The target is a phage portal protein from Bacillus, possibly just one domain of it: MIYIINNHSIVYDKNYLTEDELENAWVIESIPKPENKVGFIPILCIDKDDKKIWYEYEEKPLTVEEKMKHLESENVQLGQQVSGLEIQLLQRDKDVELLGKTVTDLEIEVLKFQTGGTK

The starting design is a nanobody, numbered sequentially along its chain: QVQLQESGGGLVQAGGSLRLSCAASGSTSGYNGMGWYRQAPGKEREFVATIYRSGSIRYADSVKGRFTISRDNAKNTVYLQMNSLKPEDTAVYYCAVIFDSESPYRVRFIYWGQGTQVTVSS

All structures and effects on binding here are computed rather than measured, and may be mistaken.

## Trial 1: positions 99 and 106

Two substitutions come together in the binder's CDR3, F to L at position 99 and R to I at position 106. F99 lies against the target's H8. R106 touches the target's I43, pairs its backbone with L44 and forms a salt bridge with E58. The variant is predicted to bind much more weakly, and has no reliable placement on the target. Losing the ring or the charge could matter, but the two cannot be separated here.

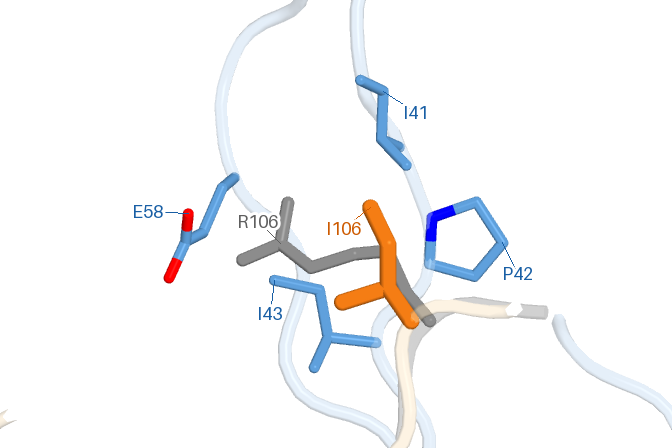
R to I at position 106 near the target's I41, I43 and E58, with the old side chain gray, the new one orange and target residues blue. Only one of the repeated predictions is pictured each time, with dashes for its possible hydrogen bonds; the description keeps to bonds found in a majority of the models.

## Trial 2: position 110

Back on the starting design, the substitution is I to T at position 110. I110 in CDR3 rests on the target's C45 and W54, and its backbone hydrogen-bonds to I46. Predicted binding is far weaker, with no dependable pose. Threonine keeps the branched shape but is smaller and carries a hydroxyl, which suggests that this patch needs nonpolar cover.

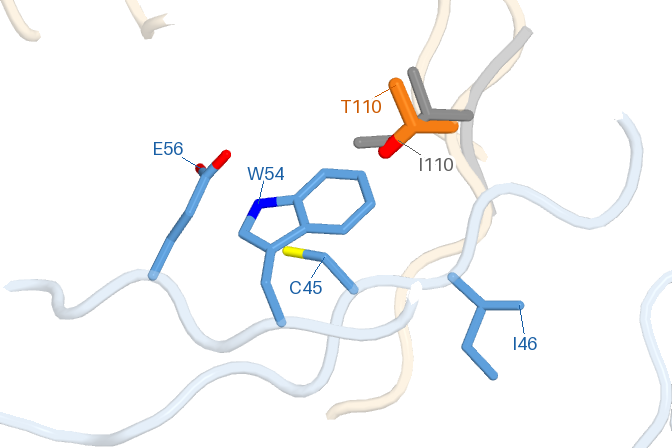
I to T at position 110, beside the target's C45, I46 and W54.

## Trial 3: position 106

This trial makes R to D at position 106 alone, replacing the arginine that touches the target's I43 and reaches E58. The design is predicted to bind much more weakly, and its position on the target is uncertain. Aspartate offers I43 little nonpolar surface and brings negative charge toward a glutamate, both plausible costs.

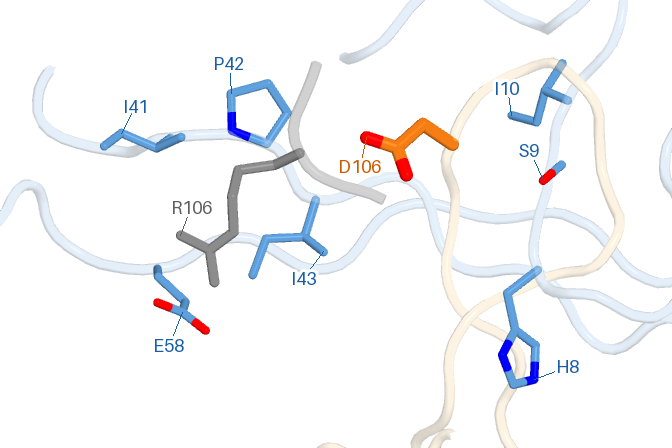
R to D at position 106, laid onto the earlier pose, with the target's I41, I43 and E58.

## Trial 4: position 110

Next is I to K at position 110, where isoleucine covers the target's C45 and W54. Much weaker binding is predicted, and no trustworthy pose emerges. Lysine has a hydrocarbon stem, and the target's E56 is nearby, but a flexible, charged chain seems a poor replacement for compact hydrophobic bulk.

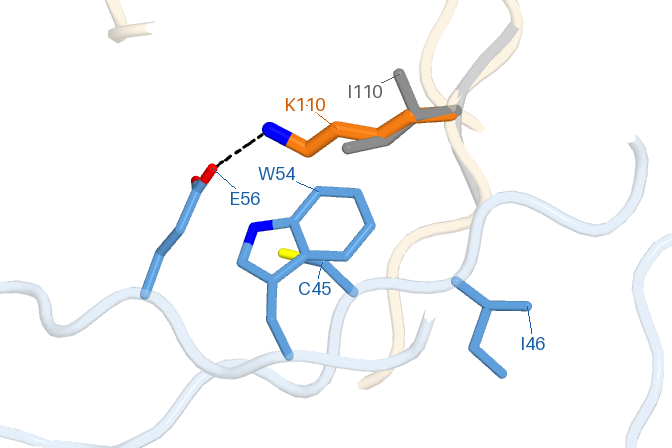
I to K at position 110, near the target's C45, W54 and E56.

## Trial 5: position 110

The isoleucine against the target's C45 and W54 is exchanged again, by I to S at position 110. This variant is predicted to bind far more weakly, with no settled orientation. Serine can in principle make the same backbone bond to I46, so the likely deficit is the missing side-chain packing.

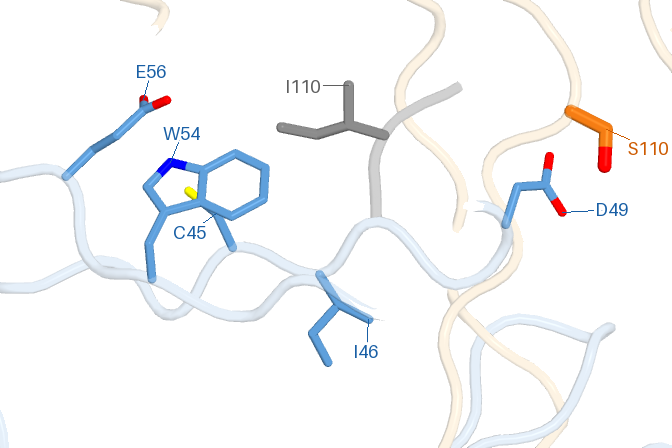
I to S at position 110, laid onto the earlier pose, with the target's C45, I46 and W54.

## Trial 6: position 110

I to R at position 110 puts a long, basic side chain where isoleucine meets the target's C45 and W54. The prediction is much weaker binding, again without a credible pose. Arginine can stack on tryptophan, yet it fares like the other polar residues, so size alone does not appear to satisfy this site.

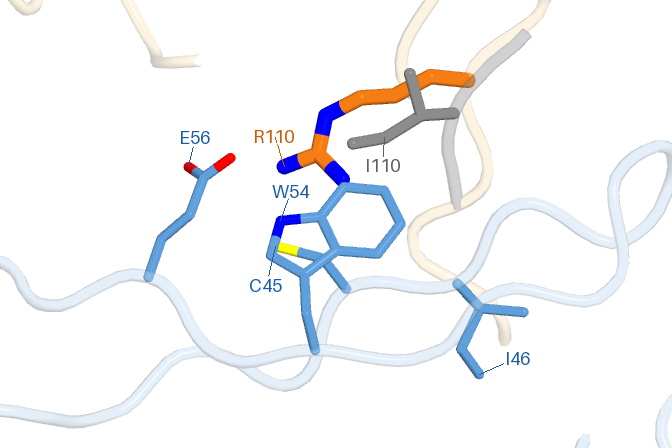
I to R at position 110, laid onto the earlier pose, with the target's C45, W54 and E56.

## Trial 7: position 100

The substitution is D to P at position 100, a CDR3 residue with no steady contact with the target. The variant is predicted to bind more tightly and becomes the best design so far.

The proline only grazes the target's H8, but its surroundings change. The binder's S101 now hydrogen-bonds to the backbone of H8, Y111 also hydrogen-bonds to H8, and F109 reaches the target's I4. Meanwhile R106 loses its salt bridge to E58, and R108 loses its salt bridge to E56 and its contact with C45. Proline restricts the backbone and may hold the loop in a shape that fits around H8, apparently worth more than the lost charge pairs.

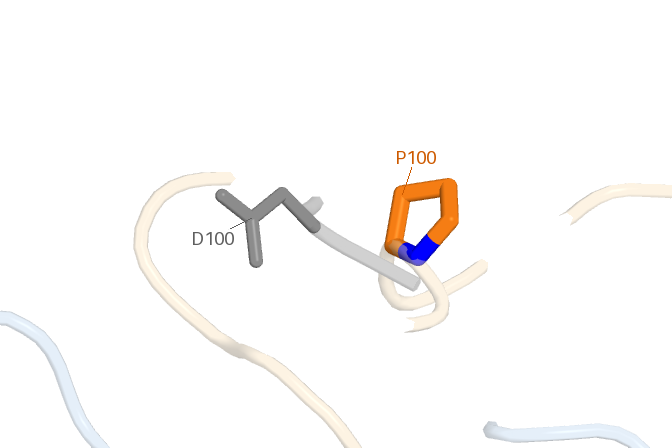
D to P at position 100, with no target residue close enough to be drawn.

## Trial 8: position 104

With P100 in place, the next substitution is P to Y at position 104, where the CDR3 proline makes no lasting target contact. Binding is predicted to be tighter, making this the best design so far. The tyrosine lies against the target's I10 and Y12, and the binder's E102 gains contact with H8 and S9. The ring probably buries nonpolar surface that proline left uncovered, and a freer backbone may help this stretch settle along the target's strand.

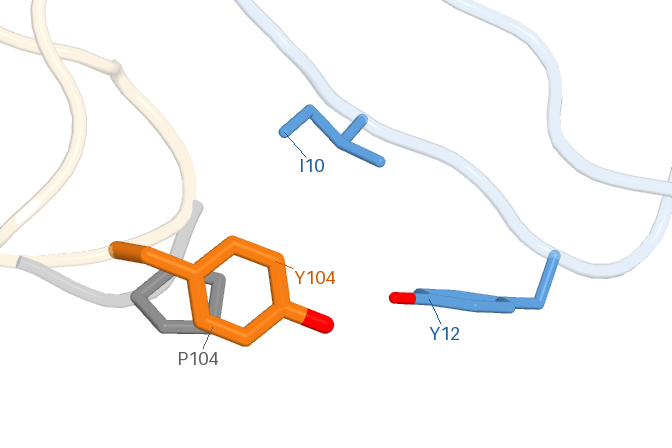
P to Y at position 104, beside the target's I10 and Y12.

## Trial 9: positions 103 and 109

The design carrying P100 and Y104 receives S to G at position 103 and F to L at position 109. S103 hydrogen-bonds to the backbone of the target's I10, while F109 nestles among I4, H8 and I46. The pair is predicted to bind far more weakly, leaving no clear pose. Glycine could loosen the loop and leucine could underfill the ring's space, but neither effect is isolated.

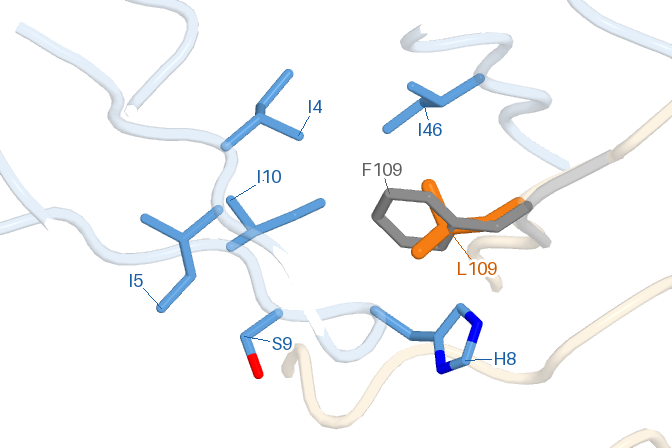
F to L at position 109, among the target's I4, H8 and I46.

## Trial 10: position 106

This trial makes R to Y at position 106. In the best design so far, R106 touches the target's I41 and I43 and pairs its backbone with L44. Predicted binding is about the same, and R106 is retained. Tyrosine makes all those contacts too. With the bridge to E58 already gone, the position seems to need a side chain long enough to cover the isoleucines more than it needs positive charge.

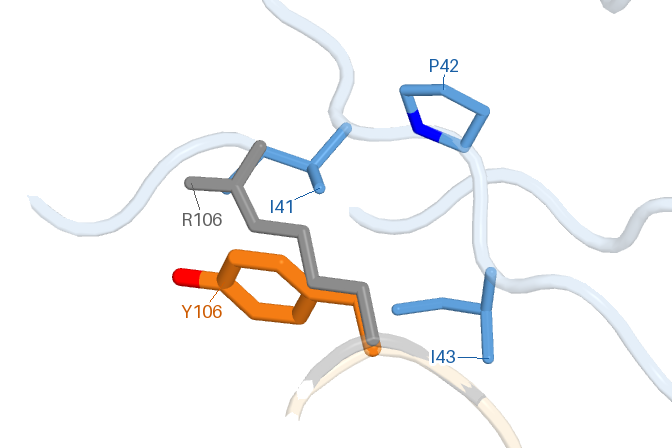
R to Y at position 106, against the target's I41 and I43.

## Trial 11: position 101

S to H at position 101 replaces the serine that hydrogen-bonds to the backbone of the target's H8. The variant is predicted to bind more weakly. Histidine touches the target's I10 but gives up that bond, and the binder's E102 loses both its backbone bond to H8 and its packing against H8 and S9. A small side chain probably lets the loop approach the strand more closely.

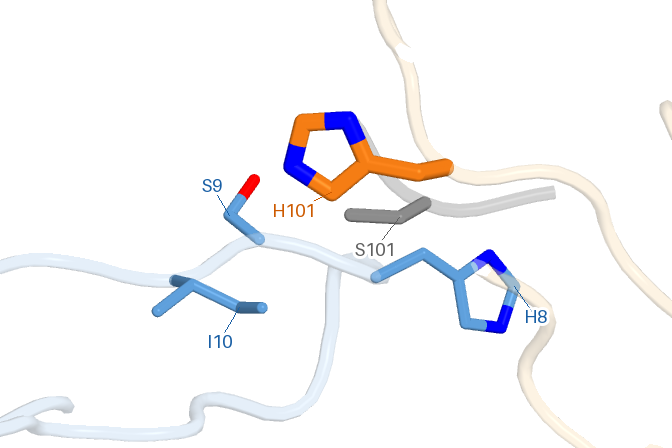
S to H at position 101, with the old binder laid onto the new pose, near the target's H8, S9 and I10.

## Trial 12: position 111

Here the substitution is Y to L at position 111, where the CDR3 tyrosine both leans on the target's H8 and hydrogen-bonds to it. Weaker binding is predicted. Leucine merely brushes the target's D49, and the binder's S101 also loses its bond to H8. A shorter, purely nonpolar side chain seems unable to engage either polar neighbour.

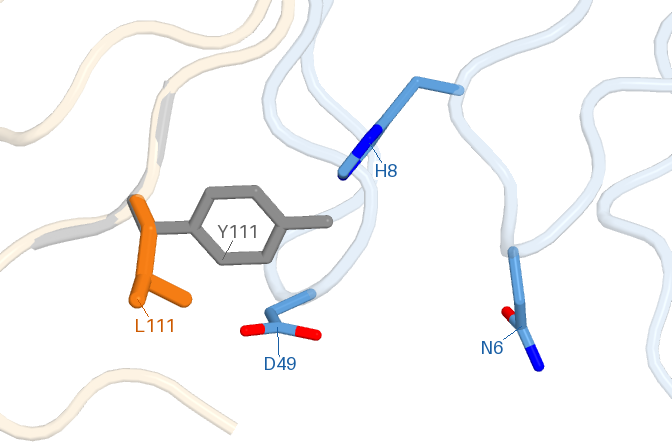
Y to L at position 111, near the target's N6, H8 and D49.

## Trial 13: position 111

Y to R at position 111 exchanges the same tyrosine, the partner of the target's H8. The design is predicted to bind about as tightly as the best so far, so Y111 stays. Arginine leaves H8 and forms a salt bridge with the target's D49, while the binder's E102 loses contact with S9. The new bridge plausibly offsets the losses, something leucine cannot do.

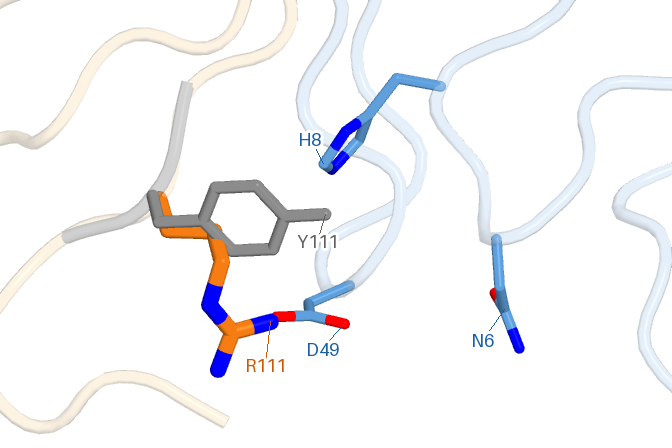
Y to R at position 111, with the target's N6, H8 and D49.

## Trial 14: position 109

F to M at position 109 replaces the ring seated among the target's I4, H8 and I46. The variant is predicted to bind much more weakly and cannot be placed with confidence. Methionine is hydrophobic but flexible and lacks a flat face, so the site probably depends on the ring's shape. That would also fit the leucine in trial 9.

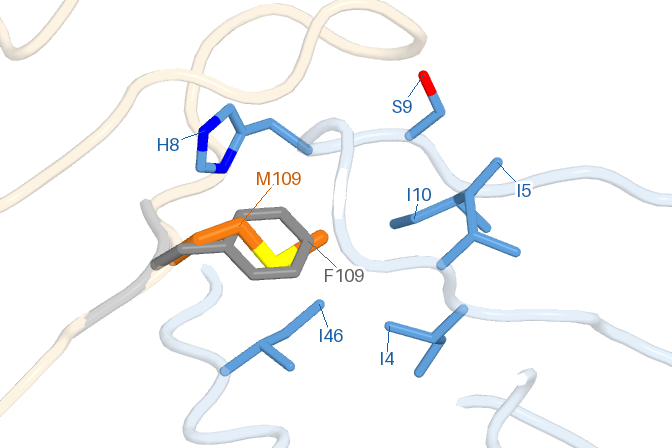
F to M at position 109, surrounded by the target's I4, H8, I10 and I46.

## Trial 15: positions 103 and 110

This trial combines S to D at position 103 with I to F at position 110. S103 bonds to the backbone of the target's I10, and I110 covers C45 and W54 while pairing its backbone with I46. Together they are predicted to bind more tightly, and both enter the best design so far.

D103 keeps the bond to I10 and adds a hydrogen bond and close contact with the target's S9. F110 preserves the isoleucine's contacts. The binder's Y104 slips off the target's Y12, and W112 stops packing against D47. The added bond or the larger hydrophobic face could explain the gain, and neither is tested alone.

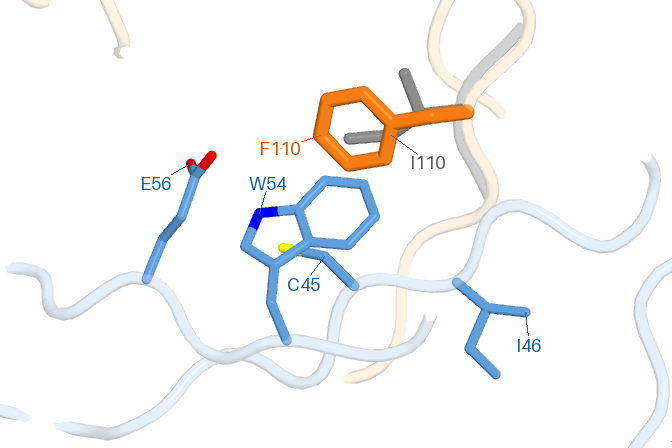
I to F at position 110, against the target's C45, I46 and W54.

## Trial 16: position 32

Now in CDR1, the substitution is N to S at position 32, where asparagine has no steady target contact. Predicted binding is essentially unchanged, and N32 is kept. Serine makes no regular contact either, as fits a position outside the interface.

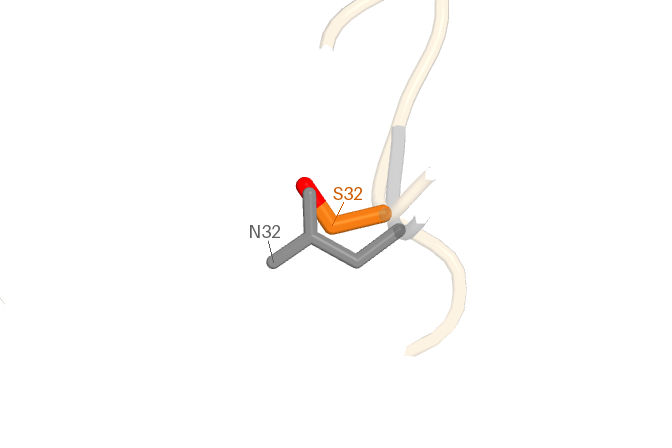
N to S at position 32, with no target residue near enough to show.

## Trial 17: position 28

T to I at position 28 alters another CDR1 residue without a consistent partner on the target. The variant is predicted to bind about equally well and is not carried forward. Isoleucine also stays clear of the target, so its extra nonpolar surface presumably has nothing there to cover.

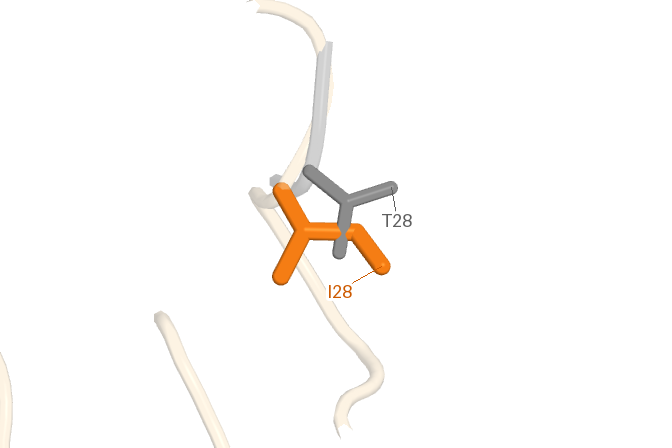
T to I at position 28, with no target residue within drawing range.

## Trial 18: position 98

The substitution is I to F at position 98, near the start of CDR3, where isoleucine does not steadily touch the target. Little change in binding is predicted, and I98 remains. Phenylalanine makes no steady contact itself. Elsewhere the binder's Y52 gains a hydrogen bond to the target's E58 and Y104 returns to Y12, while V107 loses contact with I10. These indirect shifts may roughly cancel.

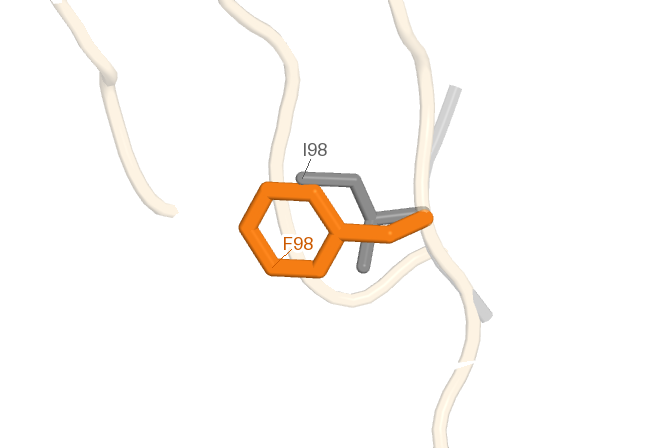
I to F at position 98, with no target residue close enough to appear.

## What this target wants

The best design overall is that of trial 15, with P100, D103, Y104 and F110: QVQLQESGGGLVQAGGSLRLSCAASGSTSGYNGMGWYRQAPGKEREFVATIYRSGSIRYADSVKGRFTISRDNAKNTVYLQMNSLKPEDTAVYYCAVIFPSEDYYRVRFFYWGQGTQVTVSS

It is predicted to bind much more tightly than the starting design, though its modelled interface is only moderately certain.

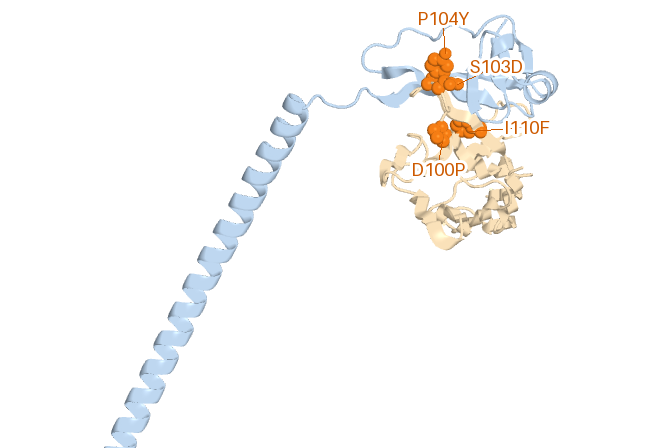
The whole final complex, with the target pale blue, the binder pale orange and the side chains that differ from the start as orange spheres.

The predictions favor a CDR3 that runs along the target's strand at L44 and I46, paired through the backbones of binder positions 106, 108 and 110. On that stretch they favor phenylalanine at 109, among the target's I4, H8 and I46, and a sizeable hydrophobic residue at 110, isoleucine or phenylalanine, over C45 and W54. Position 106 accepts arginine or tyrosine across the target's I41 and I43.

The earlier part of the loop holds the target's H8 to I10. The favored arrangement has proline at 100, a small hydrogen-bonding residue at 101, serine or aspartate at 103, and an aromatic ring at 104 against I10. Position 111 suits a long side chain with a polar end, tyrosine for the target's H8 or arginine for D49. The binder's Y37, R58, V107, R108 and W112 also make contacts, but are never varied.

The predictions argue against small polar or basic residues at 110, methionine at 109, aspartate at 106, histidine at 101 and leucine at 111. The substitutions at 28, 32 and 98, which have no steady target contact, offer no predicted gain.